What a tryptophan ringed by arginines asks of an antibody

The most distinctive residue on this site is a tryptophan, exposed on a helix with arginines for neighbors. A binder here has to satisfy two different surfaces at once: a greasy patch around the tryptophan and a rim dense with positive charge. The target is a transcriptional regulator from an unclassified Streptomyces, and the binder is an antibody Fv, a heavy and a light variable domain.

Target: MPEHRPGRALATDEPGRIPALVSSCRLRLARLLAEMIPGARTLYVTLRGPAGAWPNPHGTAHDAAGRRIPLSRLQARTAARWTLRAFPEADWDQDHTFELRTGLLLRTPAPQAIASGGR
Starting binder, heavy chain then light chain: VH: QVQLQESGPGLVKPSETLSLTCAVSGYSISSKQSWGWIRQPPGKGLEWIGSILLSELAEYNPSLKSRVTISVDTSKNQFSLKLSSVTAADTAVYYCAGLNPFKGYFDNWGQGTLVTVSS VL: QSVLTQPPSVSAAPGQKVTISCSGSSSNIDPNSVSWYQQLPGTAPKKLIYDSSKRASGIPDRFSGSKSGTSATLGITGLQTGDEADYYCGTHDDKLGFVFGGGTKLEIK

In silico complex, binder last:
């Protein structure tokens, strides 16, 4: 079966490698989001957003110290929707974190006792 | 100075496809901006048609989504609109514009081009 | 018919002031920034106000924008005949994508 491991921005073609175009596109999106959200290091993406019935795309940004960076609803939805479209192979029944320095997408661990951000 | 200019046929027959191009000068279309199409039937208000970022990340007005495609040609610094299966209700002035996708405003509007749908 | 409600028209004499309302909902105006566009007769719209209250470059300070809850307001003071135009609010809606208000025609006596 296709495998989406933590950190897999690479899963579109063959295991262990991605086409340079796909990696470049995801890195460009990460850079764009970091510029639009000054100080952001990670974007937590869920389809369980607060403003509607599932699927409701929502992004939460954190800085390098793990502090939440406030976003309007348009910003939270837009960042999430762009991330979803950049990683269509990911299992979006699970939440993910988009690393904005690397362009990698990591599945987010189960949501108990999790310290938000911190990278 | 950024300038946008619409071009395409001013007359389209019912059931055919309306096809327009927006040429962008003074700014690279592969930049961080989004681009959009807006229309205005004669004597009526503005209607957002759709927007596109990174040539792959499109959003469309739900009322038009089944008939609309927006695409980007970065080599020509242009983006385009195709609207299929047109009727007289699609007669309007069509504008292209730049979009700030995070703040949700349109900037750098073209002059507009009238498209009439008539037998 | 738009989910953002504006009065169809307002009128006033030169030198007076007007406000133009834009009423929306918790699905659009409340959680988001609002923009305003001026469309002079026979021309393309142009950005007038963005980020709810910031004036576009070259727009005099007699134009102002504000937002409270589900409503936004465009204020124009010191009205001049050149202000006669259609004015549109715009914002993002959770379901519809970008939406414009129905437009308000400002008539100067």
């Amino acid at each position: 079966m296709p495998e989406h491991r933590p950190g897999r921005a690479l899963a579109t073609d063959e295991p262990g490698r991605i086409p340079a175009l796909v990696s470049s596109c995801r890195l460009r999106l990460a850079r764009l989001l970091a510029e639009m959200i000054p100080g952001a290091r990670t974007l937590y993406v869920t389809l369980r957003g607060p403003a509607g019935a599932w699927p409701n795309p929502h992004g939460t940004a954190h800085d390098a110290a793990g502090r939440r960076i406030p976003l309007s609803r348009l910003q939270a939805r837009t960042a999430a929707r762009w991330t979803l479209r950049a990683f269509p192979e990911a299992d979006w029944d699970q939440d993910h974190t988009f690393e904005l320095r690397t362009g990698l997408l990591l599945r987010t661990p189960a949501p108990q006792a999790i310290a938000s951000g911190g990278r | 100075q950024v300038q946008l200019q619409e071009s395409g046929p001013g007359l389209v027959k019912p059931s055919e496809t309306l096809s327009l191009t927006c040429a962008v000068s003074g700014y690279s279309i592969s930049s961080k901006q989004s681009w959009g199409w807006i229309r205005q039937p004669p004597g009526k208000g503005l209607e957002w048609i759709g927007s596109i970022l990174l040539s792959e990340l499109a959003e469309y007005n739900p009322s038009l989504k089944s008939r609309v495609t927006i695409s980007v040609d970065t080599s020509k610094n242009q983006f385009s609109l195709k609207l299929s299966s047109v009727t007289a209700a699609d007669t309007a002035v069509y504008y292209c514009a730049g979009l700030n996708p995070f703040k949700g405003y349109f900037d750098n509007w073209g002059q507009g081009t009238l498209v009439t749908v008539s037998s | 018919q738009s989910v953002l409600t504006q009065p169809p028209s307002v009128s006033a004499a030169p030198g007076q002031k007007v406000t133009i309302s834009c009423s929306g909902s918790s699905s659009n105006i409340d959680p988001n920034s609002v923009s305003w566009y001026q469309q002079l007769p026979g021309t393309a719209p142009k950005k007038l106000i963005y980020d709810s209250s910031k004036r576009a470059s070259g727009i005099p300070d007699r134009f102002s924008g504000s937002k409270s809850g589900t409503s936004a307001t465009l204020g124009i003071t010191g009205l001049q005949t050149g202000d006669e135009a259609d004015y549109y609010c715009g914002t993002h809606d959770d379901k519809l994508g970008f939406v414009f208000g129905g437009g308000t025609k400002l008539e100067i006596k």

Every structure and every outcome described here comes from computation; nothing was measured at the bench. Binder residues carry the prefix H: or L: for their chain, and residues without a prefix belong to the target. Numbering simply counts along each chain.

The tryptophan is W82. Around it lie L32, M36, I37 and T78, while R73, R77, R81 and R85 supply the charge. In the starting model, H:F102 in CDR-H3 reaches into the greasy patch, H:K32 pairs with E35, and the light chain holds the stretch around R73 and L74. Each variant below is built from the best design so far and compared with it.

Would the H:L57D variant be preferred over the starting design for engaging the target?
Prediction: Yes, it binds far better, and the edit is kept. H:L57 sits in CDR-H2, where its greasy side chain rests against R85. The aspartate still touches R85 and also forms a salt bridge with R81. The likely reason is charge: an acid suits a spot between two arginines better than leucine does.

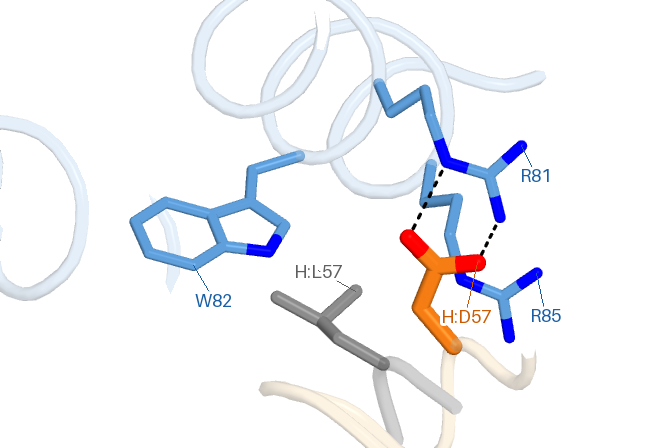
H:L57D in close-up, with the old side chain in gray, the new one in orange and the target's R81, W82 and R85 in blue. The close-ups each come from a single predicted structure, whose polar contacts are dashed; the text follows the consensus of the predictions, so the two can differ.

Is the H:E56L + H:A58E variant worth synthesizing if the goal is tighter binding?
Prediction: Yes, likely worth it; it is expected to bind better, and both edits are carried forward. The two positions flank H:D57 in CDR-H2. H:E56 offers only a backbone hydrogen bond to R85, whereas H:L56 lays a nonpolar side chain against W82. H:A58 makes slight contact with R81, and H:E58 gains a backbone hydrogen bond to it. Leucine against tryptophan is a sensible greasy match, and a second acid near the arginines may help too, but the edits were made together and their shares can't be separated.

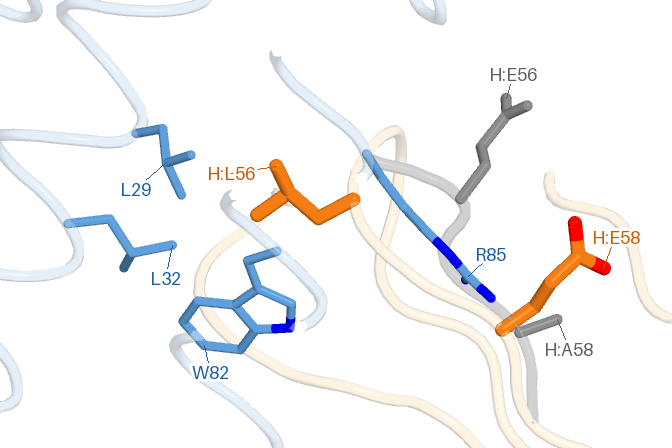
H:E56L and H:A58E, with the old binder laid onto the new pose, near L29, L32, W82 and R85.

Is H:F102H + L:S27D likely to be harmful to binding?
Prediction: Yes, likely harmful; the variant is modelled as binding worse, and neither edit is kept. H:F102, in CDR-H3, touches M36, I37, Q75, T78, A79 and W82, and its backbone bonds to Q75. H:H102 gains a side-chain hydrogen bond to Q75 but loses I37, A79 and W82. L:27, in CDR-L1, only grazes R73 with either residue. Histidine is smaller and more polar than phenylalanine, which probably suits this greasy patch less, though the paired edit leaves some doubt.

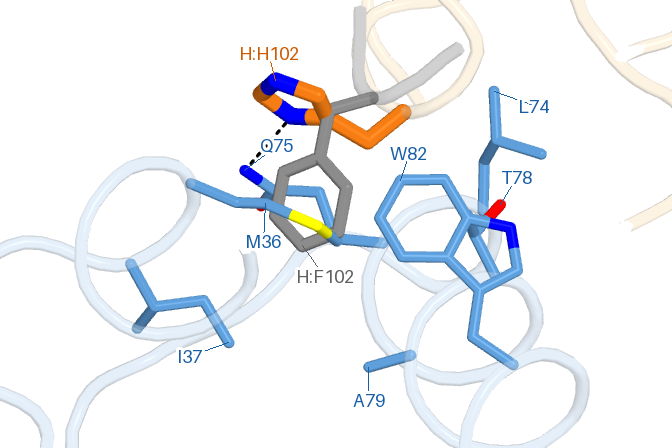
H:F102H among M36, I37, L74, Q75, T78, A79 and W82.

Following L:N32T, how does the binder compare with the best design so far in its binding to the target?
Prediction: It binds far worse, so the asparagine stays. L:N32 is in CDR-L1, and its side chain hydrogen-bonds to the backbone of R73 and L74. L:T32 makes neither bond and has only a light touch on S72. Two other bonds vanish as well: the backbone pairing of L:P31 with R73, and the one from the backbone of H:F102 to Q75. Threonine lacks asparagine's amide group, which is probably what this stretch of target backbone needs.

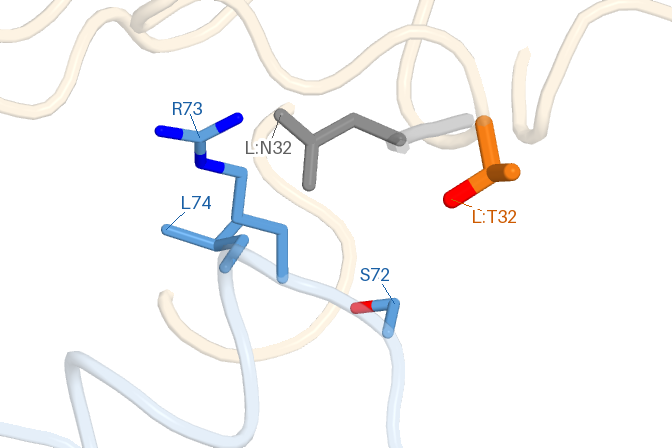
L:N32T beside S72, R73 and L74.

Would the L:S27G + L:D94S variant be preferred over the best design so far for engaging the target?
Prediction: No, the best design so far binds far better, and both edits are dropped. L:D94, in CDR-L3, forms a salt bridge with R73; L:S94 barely reaches that arginine. L:27 has little contact with R73 before or after. The salt bridge between H:K32 and E35 also disappears, as does the backbone bond from H:F102 to Q75, while H:L56 gains one to R85. Losing a negative charge opposite an arginine is the likeliest cause, although the two edits were not tested apart.

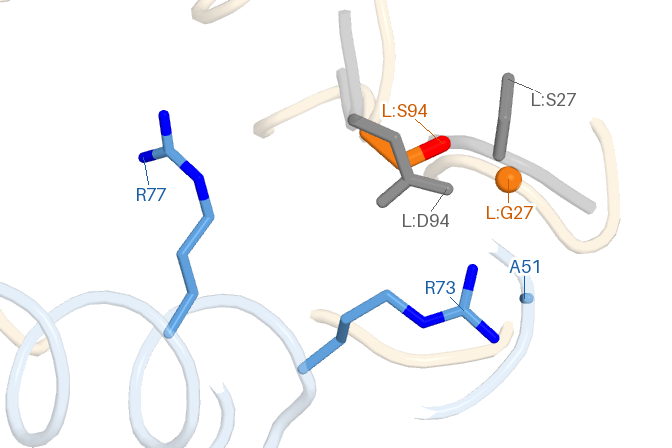
L:S27G and L:D94S, with A51, R73 and R77 drawn.

Is the H:S55T + H:G104R variant worth synthesizing if the goal is tighter binding?
Prediction: Probably not; binding looks unchanged, and the best design stays as it was. H:55, in CDR-H2, has no steady contact with the target as serine or threonine. H:G104, in CDR-H3, lightly touches L74, while H:R104 covers L74 more fully and hydrogen-bonds to T78. Elsewhere, H:K32 trades its salt bridge with E35 for contact with R28, H:D57 leaves W82, and H:F102 loses its backbone bond to Q75. The new contacts may simply be offset by those losses.

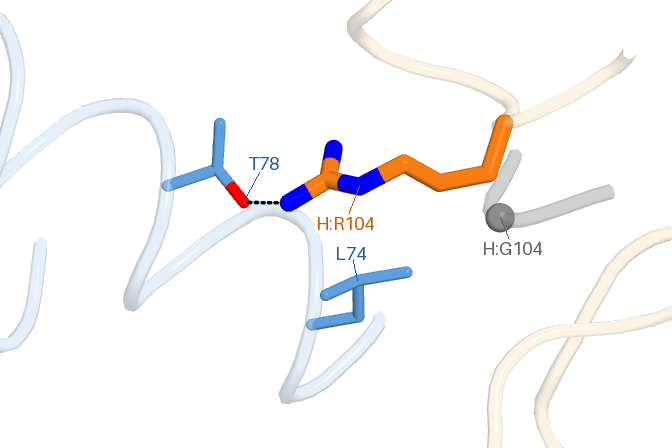
H:G104R next to L74 and T78.

Is L:S26N likely to be harmful to binding?
Prediction: No, likely neutral, and the serine is retained. L:26 lies in CDR-L1 and meets the target through its backbone, which hydrogen-bonds to R73 with either residue. Since the side chain isn't making that bond, swapping one small polar group for a slightly larger one plausibly matters little.

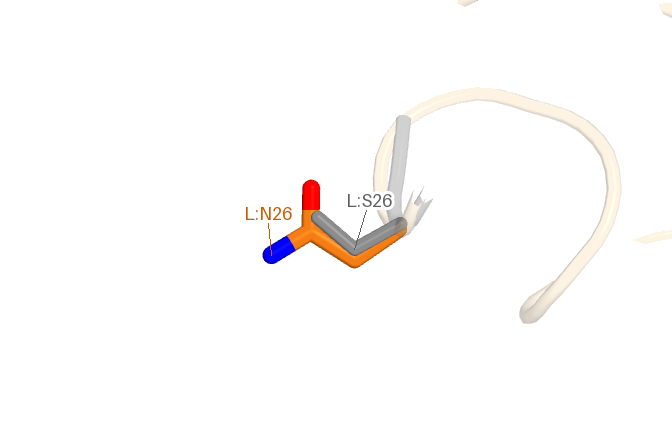
L:S26N in close-up, with no target residue near enough to be drawn.

Following H:F102L, how does the binder compare with the best design so far in its binding to the target?
Prediction: It binds far worse, and the phenylalanine remains. H:L102 still touches M36, I37, Q75, T78 and W82, but it loses A79 and the backbone bond to Q75. Meanwhile H:P101 gains M36 and L:H92 gains a hydrogen bond to R77. These modest changes don't fully explain so large a predicted drop. One plausible factor is that leucine is greasy but has no aromatic ring to offer the patch.

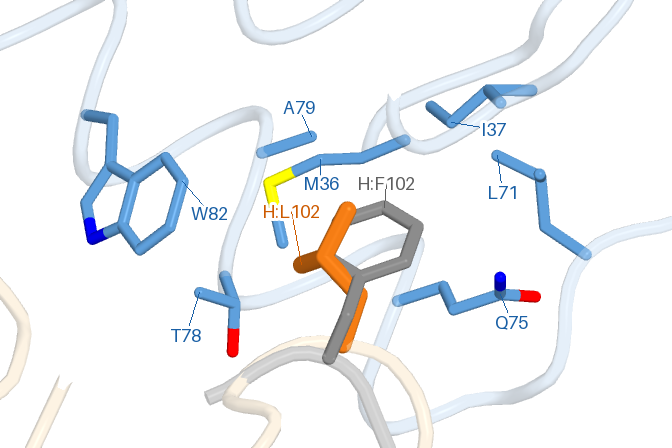
H:F102L surrounded by M36, I37, L71, Q75, T78, A79 and W82.

Would the H:L53F + H:L99Q variant be preferred over the best design so far for engaging the target?
Prediction: Yes, it binds better, and both edits join the design. H:L53, in CDR-H2, rests on W82; H:F53 keeps that contact and adds L32. H:99, in CDR-H3, has no steady contact with the target as either residue. H:F102 picks up L71 but gives up its backbone bond to Q75. The larger, aromatic side chain at H:53 probably covers more of the greasy surface, but the pairing means H:L99Q can't be ruled out as a contributor.

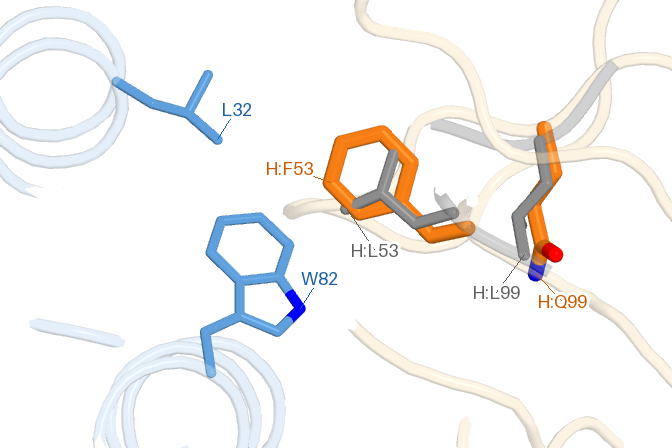
H:L53F and H:L99Q, with L32 and W82 drawn.

Is the H:F102W variant worth synthesizing if the goal is tighter binding?
Prediction: Probably not; binding looks unchanged, so phenylalanine is kept. H:W102 holds on to M36, I37, Q75, T78, A79 and W82, loses L71, and adds a side-chain hydrogen bond to the backbone of M36. H:L56 also reaches L29. Both residues are large and aromatic, which may be why the patch accepts either.

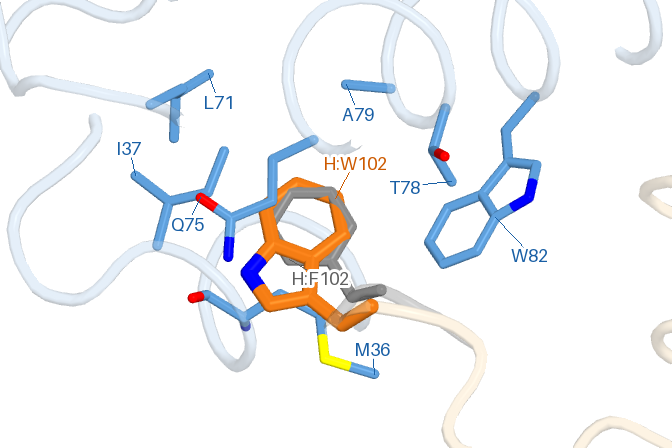
H:F102W with M36, I37, L71, Q75, T78, A79 and W82.

Is L:P31F + L:H92W likely to be harmful to binding?
Prediction: Yes, likely harmful; the variant is expected to bind worse, and neither edit is kept. In CDR-L1, L:F31 preserves both the packing and the backbone pairing that L:P31 has with R73. In CDR-L3, L:W92 keeps L74 and adds R77. The heavy chain even gains polar contacts: H:L56 with R85, H:D57 with W82 and H:E59 with R81. Against that, H:F102 loses L71 and L:S26 loses its bond to R73. The contacts give no clear explanation, and neither edit can be singled out.

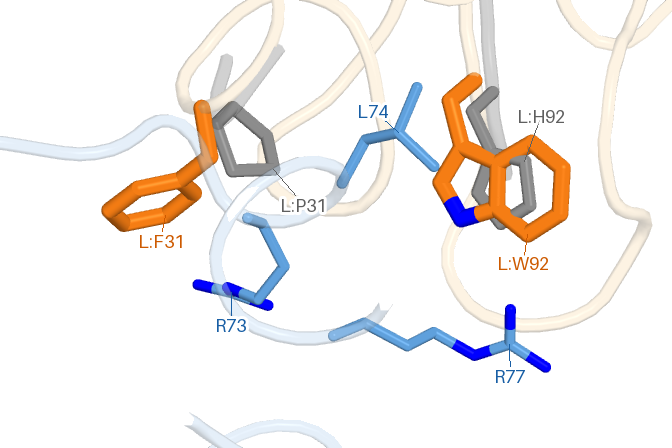
L:P31F and L:H92W near R73, L74 and R77.

Following H:E59R, how does the binder compare with the best design so far in its binding to the target?
Prediction: It binds comparably, and the glutamate stays. H:E59, in CDR-H2, forms a salt bridge with R77. H:R59 gives that up, hydrogen-bonds to T78 and lies against R81, a neighbor of like charge. H:D57 also gains a hydrogen bond to W82. Placing positive beside positive should cost something, and the new hydrogen bonds may make up for it.

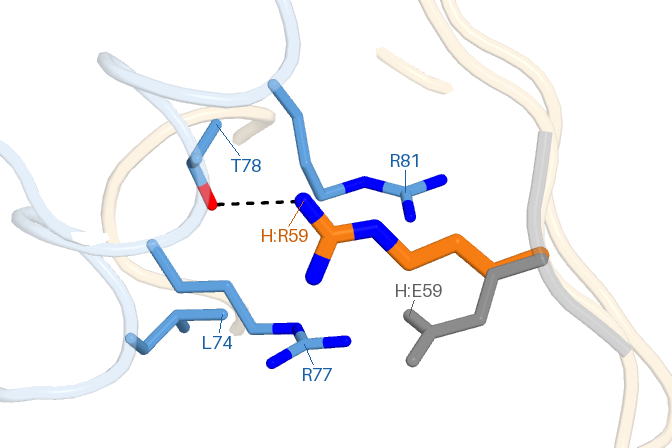
H:E59R, with L74, R77, T78 and R81 drawn.

Would the H:F102I variant be preferred over the best design so far for engaging the target?
Prediction: No, the best design so far binds better, and the edit is dropped. H:I102 keeps M36, I37, Q75 and T78 but loses L71, A79 and W82. Gains elsewhere, from H:L56 to R85, H:D57 to W82 and H:P101 to M36, don't rescue it. Isoleucine is nonpolar but smaller than phenylalanine and not aromatic, so it likely fills the patch less well.

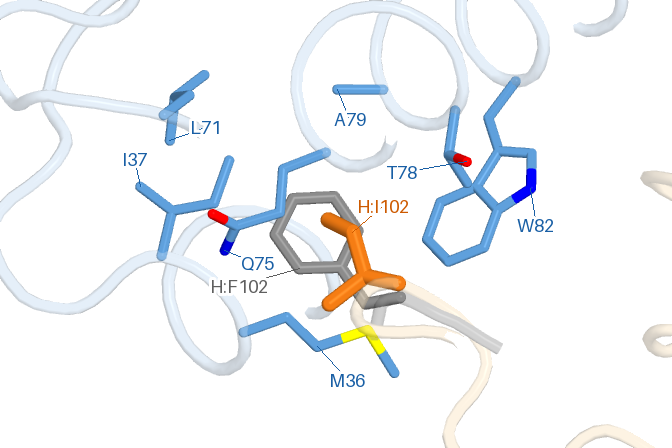
H:F102I against M36, I37, L71, Q75, T78, A79 and W82.

Is the H:K32R + H:F102W variant worth synthesizing if the goal is tighter binding?
Prediction: Probably not; binding looks unchanged, and the best design stands. H:R32, in CDR-H1, keeps the salt bridge with E35 and the contact with L32. H:W102 again loses L71 and holds the rest of the patch, this time without a hydrogen bond to M36. Positive charge is conserved at one position and a large aromatic ring at the other, which fits a neutral result.

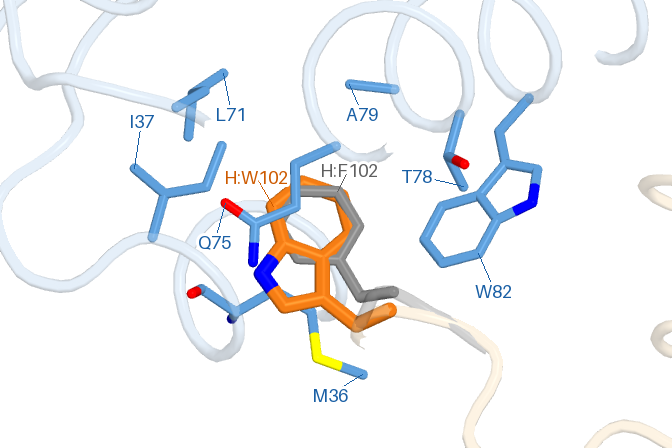
H:F102W, from the variant that also carries H:K32R, with M36, I37, L71, Q75, T78, A79 and W82.

The overall best design is therefore the start plus H:L53F, H:E56L, H:L57D, H:A58E and H:L99Q. It is predicted to bind far better than the starting design, and its modelled interface is a confident one.

Final binder, heavy chain then light chain: VH: QVQLQESGPGLVKPSETLSLTCAVSGYSISSKQSWGWIRQPPGKGLEWIGSIFLSLDEEYNPSLKSRVTISVDTSKNQFSLKLSSVTAADTAVYYCAGQNPFKGYFDNWGQGTLVTVSS VL: QSVLTQPPSVSAAPGQKVTISCSGSSSNIDPNSVSWYQQLPGTAPKKLIYDSSKRASGIPDRFSGSKSGTSATLGITGLQTGDEADYYCGTHDDKLGFVFGGGTKLEIK

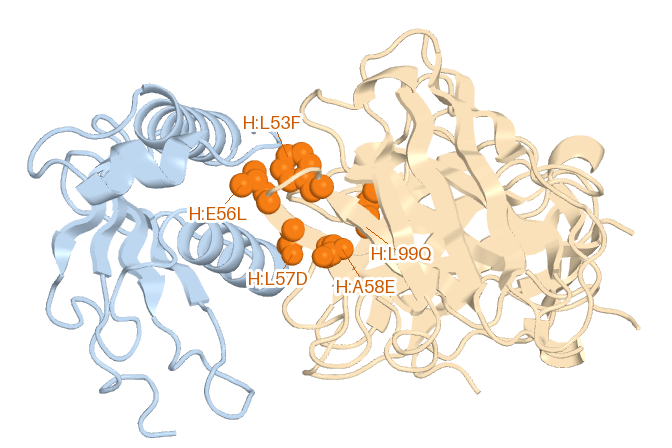
The whole final complex, target in pale blue and binder in pale orange, with side chains that differ from the start shown as orange spheres.

What does this target want from a binder? The predictions favor a large, nonpolar aromatic residue at H:102, over the patch formed by M36, I37, T78 and W82. Phenylalanine and tryptophan score alike there, while leucine and isoleucine fall behind, as does histidine in a paired test. H:53 and H:56 appear to suit greasy side chains facing W82, phenylalanine and leucine respectively, though each arrived with a partner edit.

Around the rim, the predictions favor acids facing arginines. H:D57 is the clearest case, tested alone; L:D94 opposite R73 looks important, with the doubt of a paired edit. The rule isn't absolute, since H:59 tolerates arginine. At H:32, a positive charge facing E35 is kept in both residues tried. On the light chain, L:N32 deserves protection for its side-chain bonds to the target's backbone, whereas L:26 works through its own backbone and accepts a change.

What to avoid, on these predictions: shrinking or removing the ring at H:102, replacing L:N32 with threonine, giving up the acid at L:94, and assuming that bulkier residues at L:31 and L:92 will help because they keep or add contacts.